The target is lipoprotein-releasing system ATP-binding protein LolD 1 from Rhodopseudomonas palustris.

Target sequence: MADVLKLDGIRKSYNVGTPVETEVLHGIDLTMQRGDFLALMGPSGSGKSTLLNIIGLLDRPTGGRLLINGEDTGQLSDSALTHLRGHAIGFVFQYHYLISAFTARENVMMPMLVDRGRPDAAMEKRADELLDRVGLSRWRNNSATNMSGGQQQRVAVARALAMDPDLVLADEPTGNLDTKSANDVFELMRQINRERGTTFLLVTHNDDLAERCDRIVRVVDGKIAG

Starting nanobody, numbered sequentially along the chain: EVQLLESGGGEVQPGGSLRLSCAASGFDFSKYWLSWYRQAPGKQREWVSTITNEGYGLYAESVKGRFTISRDNAKNTLYLQMSSLRAEDTAVYYCATLDGFSEFFFLPEFLDYWGQGTLVTVKP

In silico complex, binder last:
Amino acid sequence: MADVLKLDGIRKSYNVGTPVETEVLHGIDLTMQRGDFLALMGPSGSGKSTLLNIIGLLDRPTGGRLLINGEDTGQLSDSALTHLRGHAIGFVFQYHYLISAFTARENVMMPMLVDRGRPDAAMEKRADELLDRVGLSRWRNNSATNMSGGQQQRVAVARALAMDPDLVLADEPTGNLDTKSANDVFELMRQINRERGTTFLLVTHNDDLAERCDRIVRVVDGKIAG
Amino acid sequence: EVQLLESGGGEVQPGGSLRLSCAASGFDFSKYWLSWYRQAPGKQREWVSTITNEGYGLYAESVKGRFTISRDNAKNTLYLQMSSLRAEDTAVYYCATLDGFSEFFFLPEFLDYWGQGTLVTVKP
Repeated sequence: MADVLKLDGIRKSYNVGTPVETEVLHGIDLTMQRGDFLALMGPSGSGKSTLLNIIGLLDRPTGGRLLINGEDTGQLSDSALTHLRGHAIGFVFQYHYLISAFTARENVMMPMLVDRGRPDAAMEKRADELLDRVGLSRWRNNSATNMSGGQQQRVAVARALAMDPDLVLADEPTGNLDTKSANDVFELMRQINRERGTTFLLVTHNDDLAERCDRIVRVVDGKIAG
Repeated sequence: EVQLLESGGGEVQPGGSLRLSCAASGFDFSKYWLSWYRQAPGKQREWVSTITNEGYGLYAESVKGRFTISRDNAKNTLYLQMSSLRAEDTAVYYCATLDGFSEFFFLPEFLDYWGQGTLVTVKP
């Protein structure tokens, strides 16, 4: 069975071919199996955000290989890469990025709408099931502005699961929440991982949360430090 | 080369109507999601509306019920029908397209191509 995620010597440089060319990632090797719940840590300037963008297929590496489910993403056209990103990867950001004009249900439906171009009853049913899973059945028709920060982030978690992704990337997913809400959202993600086998990569600076993951990967000066 | 060219802006009285157009070229128009954004003086760009490749319209709260987005795939043209215009609708309106079909289409950092804009002024 192929790894969910494999980075093989991943390098990233900016301003390539100019006098100010700068290499930020210096050969990253990383492997994730289905069901892993991994913390990615590192100080400001370590390359952590650059690495997250590459793993999320939001930016291309300048060297090395990135494989998703065994498929070398460097061999994909831009169109194929976009399709892979929409199906294989769910995103949870520090800020929830919910559409304020939309209900919780409508926000959860968006990745499916991106895929299908038009809403249908199956998407609504899927969104309702996901909202139930994150404990928000009673709020499915609430606008995003009529929800607490913790509830909004739970909607963002449900949205990340909409396409049944192989990997959920969570970038500081509790960073804007009070301690109780942060713990509740973390435990929600952990529960989904345990019950559904969903693979999570959490980018965080929070040592307590990282210790509760299956393993911690640290990035220092563009390299994995152990 | 992707090109987006807005037109149809102008001055209008409160309660009036305008229709904006965006002529598109350089990509397979029928397969892309297209958006309108606006930027009032001294403000950040804000999302107004998006139309899916299947013709389904999505709207920001501030314009829902007053604006209608549509597309004519035969003419490679995006439209925004604006009605019941208010002073707060005064802005430069931009056409933009989303490369990569993202659920974050309402965030300007996720849009790849932008037009030059057309000015809409709603007079007091």

All structures and binding effects here are computed predictions, not measurements.

Round 1. The binder's Tyr59 grazes target Ala101 and Phe102, while its Phe105, in CDR3, rests on target Ile99 and Met110. What happens with Y59W and F105I?

Result: The predicted effect is negative, so the starting design remains the template. Neither new residue holds a steady contact, and the binder shifts. Isoleucine may be too short to reach the hydrophobic patch, though either substitution could be responsible.

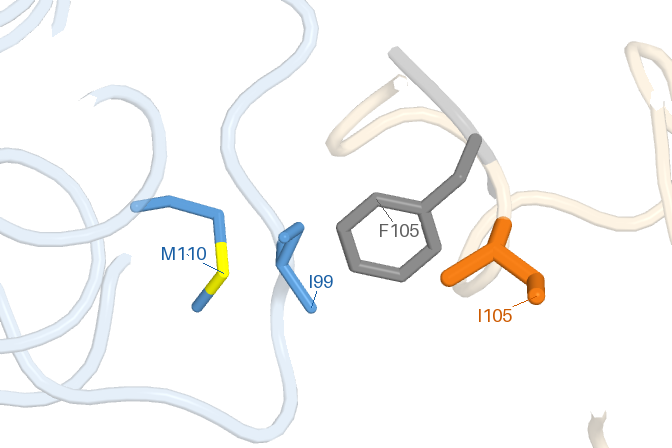
F105I beside target Ile99 and Met110, with the old side chain gray, the new one orange and target residues blue. Each close-up shows one of several predicted models, with close polar atoms joined by dashes; the text goes by what most predictions agree on, which may be fewer bonds.

Round 2. In CDR3, Gly100 lightly brushes target Thr82 and Arg85, and Phe104 lies against target Phe93, Tyr97 and Arg159. How do G100Y and F104Y fare?

Result: The pair has a strongly negative predicted effect and is dropped. Tyr100 leans on target Arg85, and Tyr104 keeps the same partners. Nearby, binder Phe105 loses target Met110 and binder Phe106 changes partners, so the cost may lie in a rearranged loop.

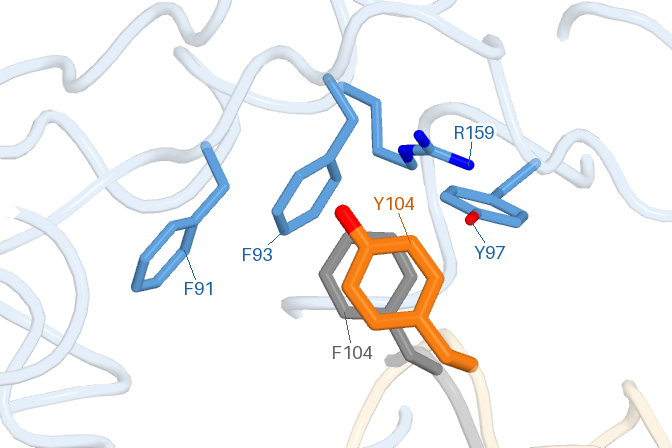
F104Y with target Phe91, Phe93, Tyr97 and Arg159.

Round 3. Binder Glu103 sits against target Met110 and Pro111, while Gly100 hardly reaches the target. What follows from G100Y with E103P?

Result: The predicted effect is strongly negative, and the template stands. Tyr100 only skims target Ser79, Thr82 and Val114, and Pro103 only skims Pro111 and Val114. Looser packing at position 103 may contribute, even though binder Asp99 gains a salt bridge to target Arg85.

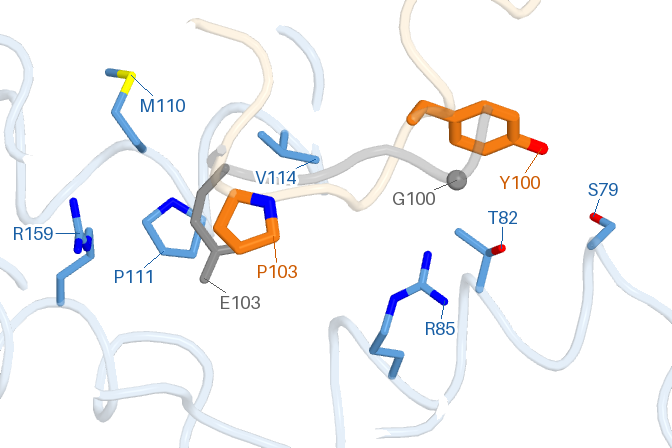
E103P and G100Y among target residues including Thr82, Met110, Pro111 and Val114.

Round 4. Trp33 in CDR1 covers target Leu113 and Val114. Thr52 in CDR2 touches target Gly117 and hydrogen-bonds to its backbone. What do W33L and T52N do?

Result: A slightly positive predicted effect makes this the new template. Leu33 retains target Val114, and Asn52 hydrogen-bonds to the backbone of both Leu113 and Gly117. Binder Leu58 and Phe105 gain target Met110 and Val114, respectively. The smaller leucine may let its neighbors settle closer, but its share cannot be separated from that of asparagine.

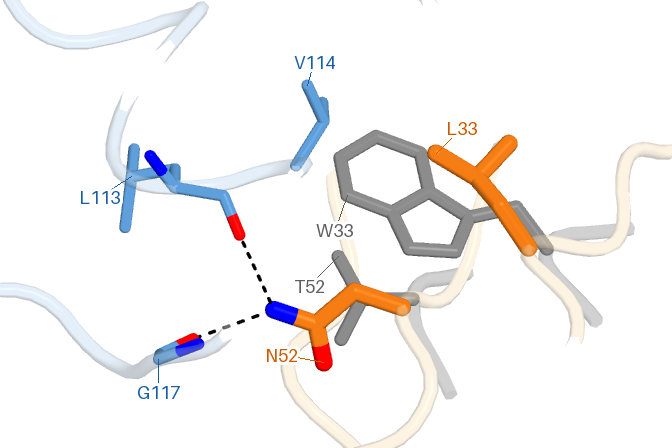
T52N and W33L with target Leu113, Val114 and Gly117.

Round 5. Tyr56 in CDR2 lies across target Leu113, Arg118 and Pro119. Phe101 in CDR3 meets target Gly86, His87, Val114 and Asp115. What is the effect of Y56L and F101R?

Result: It is predicted to be strongly negative, and neither is kept. Leu56 contacts target Leu113, Gly117 and Pro119 but not Arg118. Arg101 forms a salt bridge with target Asp115 and hydrogen-bonds to its backbone and to His83. These polar gains may not offset removing the aromatic rings and losing the bond from binder Asn52 to target Gly117.

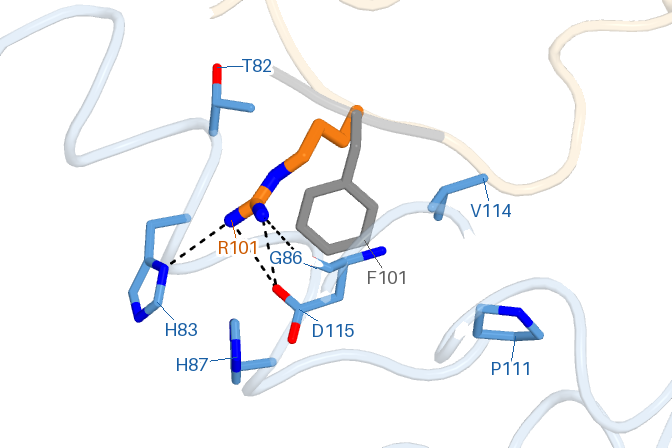
F101R among target residues including His83, His87, Val114 and Asp115.

Round 6. Binder Asp99 hydrogen-bonds through its backbone to target Thr82 and sits near the like-charged Asp78. Binder Tyr56 spans target Leu113, Arg118 and Pro119. How does the design respond to Y56V and D99S?

Result: The prediction is negative, leaving the template as it is. Ser99 keeps the backbone bond and touches target Asp78 without charge repulsion, but Val56 reaches only Arg118. The lost aromatic coverage plausibly outweighs any electrostatic relief.

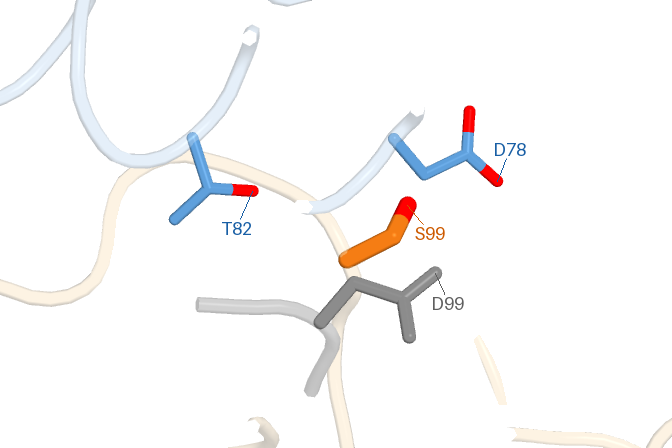
D99S beside target Asp78 and Thr82.

Round 7. Phe106 in CDR3 rests along target Tyr97, Leu98 and Ile99, and binder Tyr56 still meets target Leu113, Arg118 and Pro119. What comes of Y56W and F106I?

Result: The predicted effect is strongly negative, and both are discarded. The binder cannot be placed reliably on the target, so there are no new contacts to explain the loss.

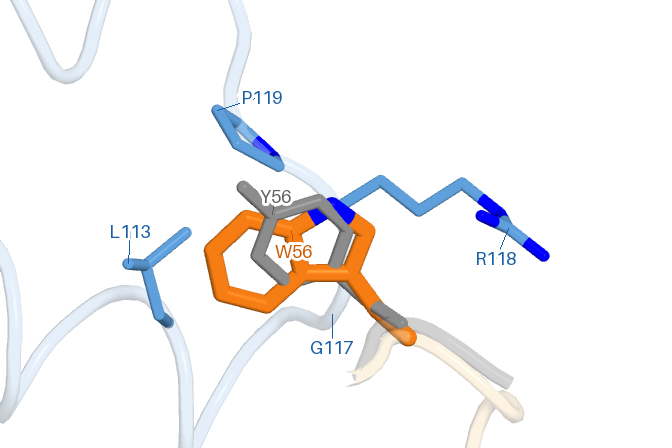
Y56W with target Leu113, Gly117, Arg118 and Pro119.

Round 8. Binder Phe101 contacts the target's helical residues Gly86, His87, Val114 and Asp115, while binder Phe106 follows the target loop from Tyr97 to Ile99. What about F101N with F106Y?

Result: With a strongly negative predicted effect, this pair is set aside. Asn101 hydrogen-bonds to target Arg85, and Tyr106 lies on Ile99, Met110 and Arg159. The binder moves, giving up contacts in CDR1 and CDR2. A small polar residue at 101 may fail to hold the original position, although Tyr106 could also drive the shift.

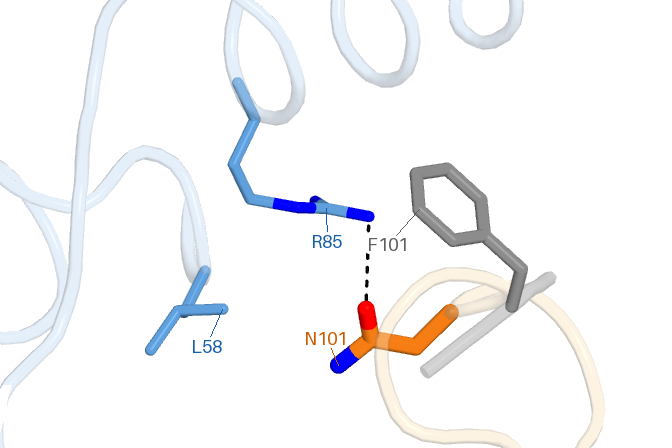
F101N near target Leu58 and Arg85, with the old binder laid onto the new pose.

Round 9. Binder Phe104 nestles among target Phe91, Phe93, Tyr97 and Arg159. What does F104V do alone?

Result: Its predicted effect is strongly negative, and Phe104 stays. No dependable binding arrangement emerges. Valine is probably too small to fill this aromatic site, which suggests that the ring anchors the interface.

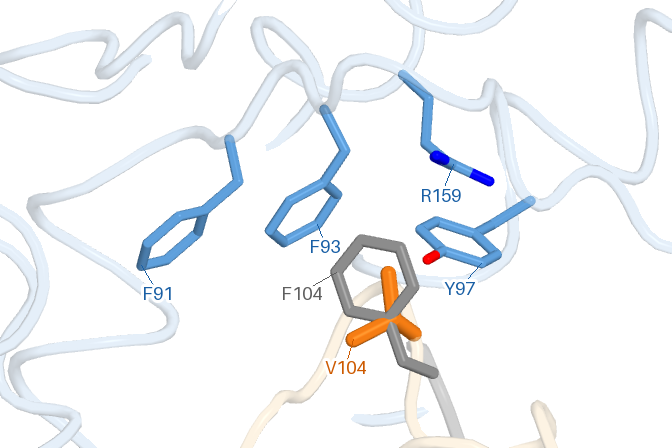
F104V with target Phe91, Phe93, Tyr97 and Arg159.

Round 10. With binder Tyr56 lying on target Leu113, Arg118 and Pro119, how does Y56W fare by itself?

Result: The predicted effect is negative, so tyrosine is retained. Trp56 keeps those partners and adds target Gly117, yet binder Asp99 loses its bond to target Thr82 and binder Phe101 loses target Val114. The larger ring may fit locally while unsettling CDR3.

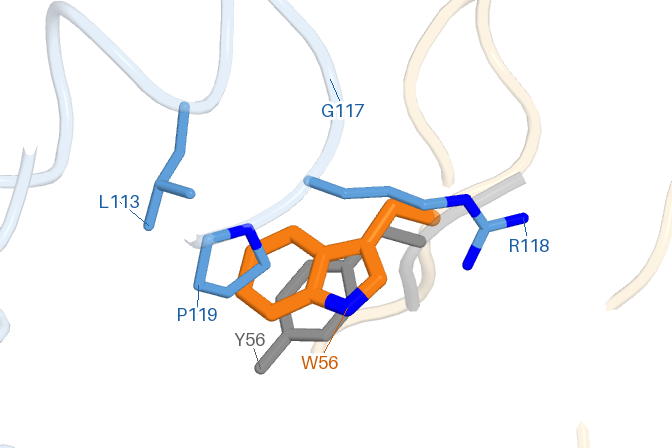
Y56W beside target Leu113, Gly117, Arg118 and Pro119.

Round 11. Binder Leu33 and Phe101 both touch target Val114, with Phe101 also reaching Gly86, His87 and Asp115. What happens with L33Y and F101A?

Result: The prediction is strongly negative, and the template is unchanged. The modelled complex is too uncertain to give contacts. Crowding at 33 and lost packing at 101 are both possible causes.

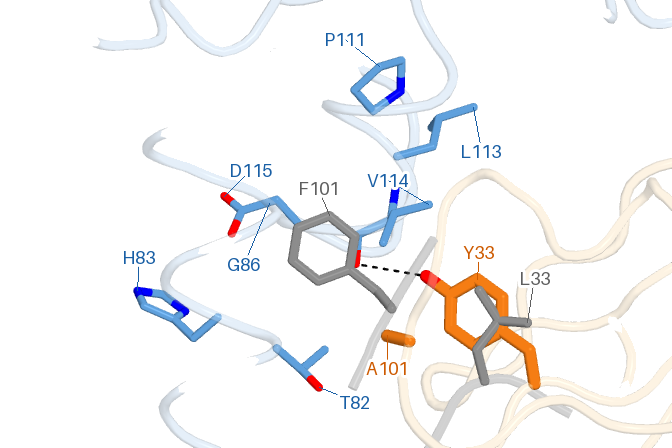
F101A and L33Y among target residues including Gly86, Leu113, Val114 and Asp115.

Round 12. Binder Asp99 bonds through its backbone to target Thr82, close to Asp78, and binder Phe101 lies on target Gly86, His87, Val114 and Asp115. What do D99T and F101R bring?

Result: The predicted effect is about neutral, and the pair is not adopted. Thr99 preserves the backbone bond. Arg101 rests on target Val114 and Asp115, forming a salt bridge and a backbone hydrogen bond with the latter. Better charge matching may balance packing lost by binder Phe104 and Phe106. Since arginine is tolerated here, Y56L becomes the likelier cause in round 5.

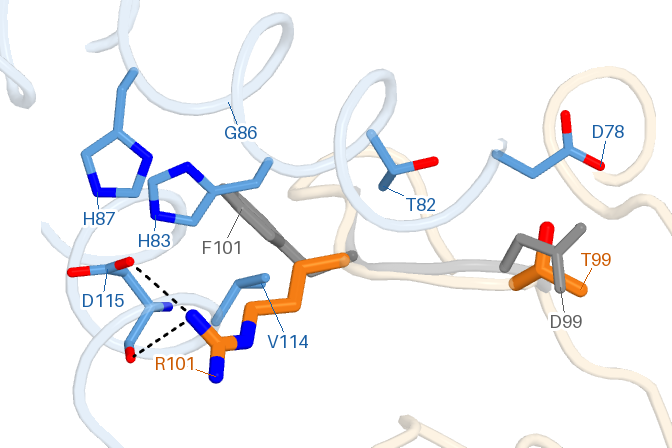
F101R and D99T among target residues including Asp78, Thr82, Val114 and Asp115.

Round 13. Binder Asn52 hydrogen-bonds to the target backbone at Leu113 and Gly117, and binder Glu103 lies against target Met110 and Pro111. How do N52S and E103P fare?

Result: The predicted effect is positive, and both enter the template. Ser52 touches target Gly117 and bonds to its backbone. Pro103 sits on target Met110 and Pro111, a closer fit than in round 3. Proline may suit this nonpolar patch and stiffen the loop when its neighbors allow, though serine could share the credit.

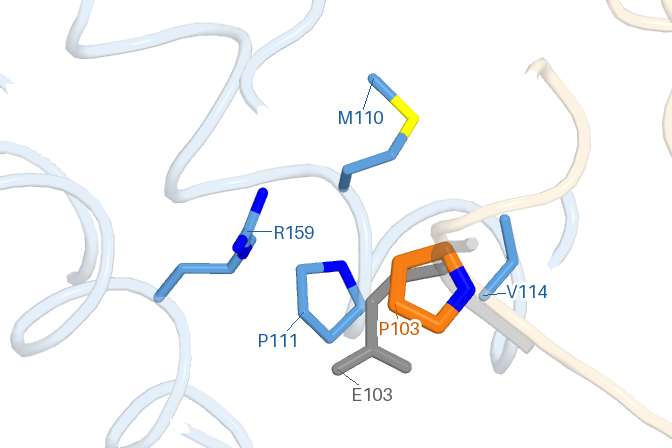
E103P with target Met110, Pro111, Val114 and Arg159.

Round 14. Leu107 in CDR3 leans on target Tyr97. What is the effect of L107V?

Result: Valine joins the template with a positive predicted effect. It still contacts target Tyr97, and binder Phe110 now does too. The shorter side chain probably makes room for that ring.

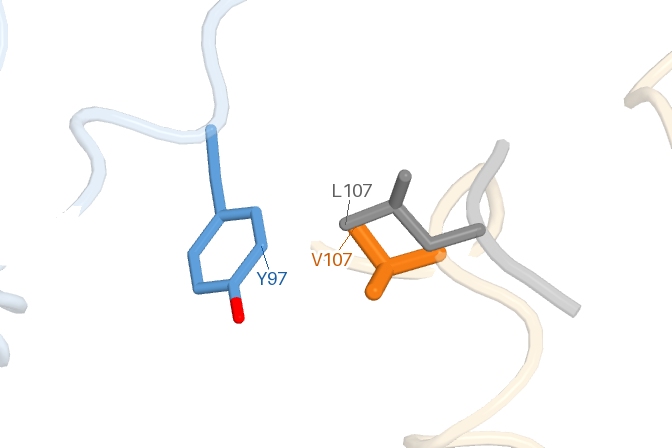
L107V beside target Tyr97.

Round 15. Binder Gly100 just brushes target Thr82, and binder Phe106 lines target Tyr97, Leu98 and Ile99. What follows from G100Y and F106H?

Result: The predicted effect is slightly positive, and both are carried forward. His106 stays on target Ile99 and hydrogen-bonds to the Tyr97 backbone, which a phenylalanine side chain cannot do. Tyr100 makes only glancing contacts, while binder Asp99 gains a salt bridge to target Arg85. These polar links may explain the gain, but neither substitution is tested alone.

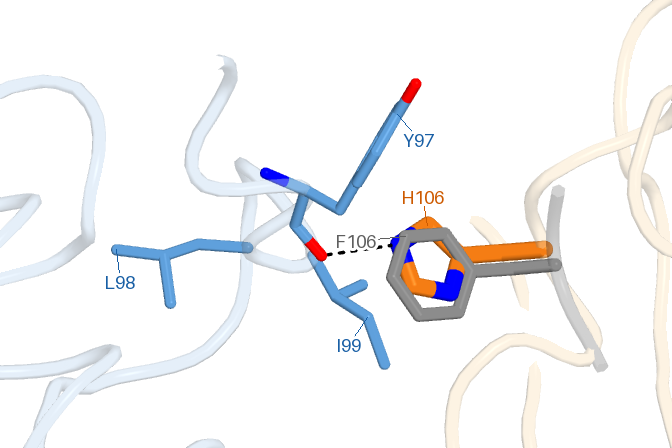
F106H with target Tyr97, Leu98 and Ile99.

Round 16. Binder Phe104 sits against target Phe93, Tyr97 and Arg159. What does F104Y do on its own?

Result: Essentially no change is predicted, and the template keeps phenylalanine. Tyr104 has the same partners, suggesting that the ring matters and the hydroxyl adds little. Both substitutions from round 2 are present here without a penalty, so their effect appears to depend on the surrounding sequence.

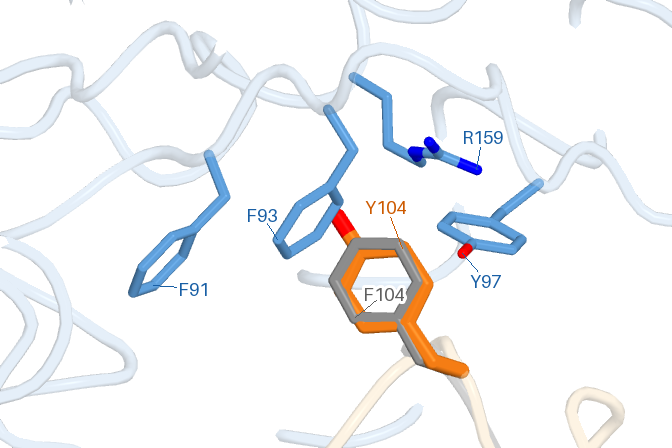
F104Y among target Phe91, Phe93, Tyr97 and Arg159.

The best design is the template from round 15, which differs from the start by W33L, T52S, G100Y, E103P, F106H and L107V. Their combined predicted effect is strongly positive, and the interface is modelled with confidence.

Final sequence: EVQLLESGGGEVQPGGSLRLSCAASGFDFSKYLLSWYRQAPGKQREWVSTISNEGYGLYAESVKGRFTISRDNAKNTLYLQMSSLRAEDTAVYYCATLDYFSPFFHVPEFLDYWGQGTLVTVKP

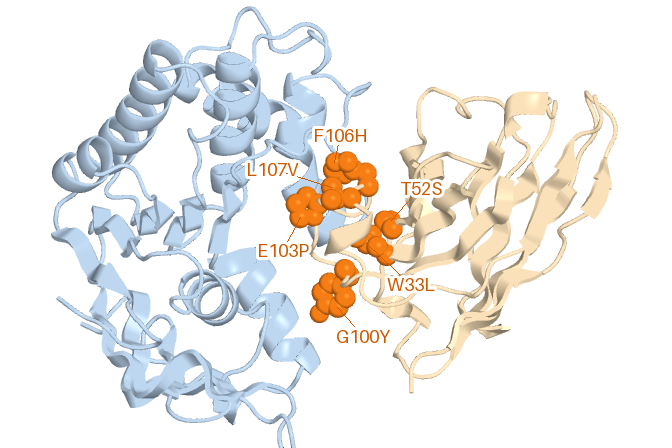
The whole final complex, with the target pale blue, the binder pale orange and the side chains that differ from the start as orange spheres.

Against this target, the predictions favor a largely hydrophobic CDR3. Binder position 104 calls for an aromatic ring facing target Phe93, Tyr97 and Arg159, and compact valine is preferred to leucine at 107. Evidence from paired substitutions supports binder Phe105 on target Ile99 and Met110, Pro103 on target Met110 and Pro111, and His106 along the target's Tyr97 backbone. Position 101 seems to need a large side chain reaching target Asp115, either phenylalanine or, in one pairing, arginine. Binder Asp99 adds a salt bridge to target Arg85.

Outside CDR3, the predictions favor tyrosine at 56 across target Leu113, Arg118 and Pro119, a small hydrogen-bonding residue at 52 for the target's Gly117 backbone, and leucine at 33 beside target Val114. They argue against small side chains at 101 or 104, and against exchanging Tyr56 for an aliphatic residue or the bulkier tryptophan, even when the change creates a new local contact.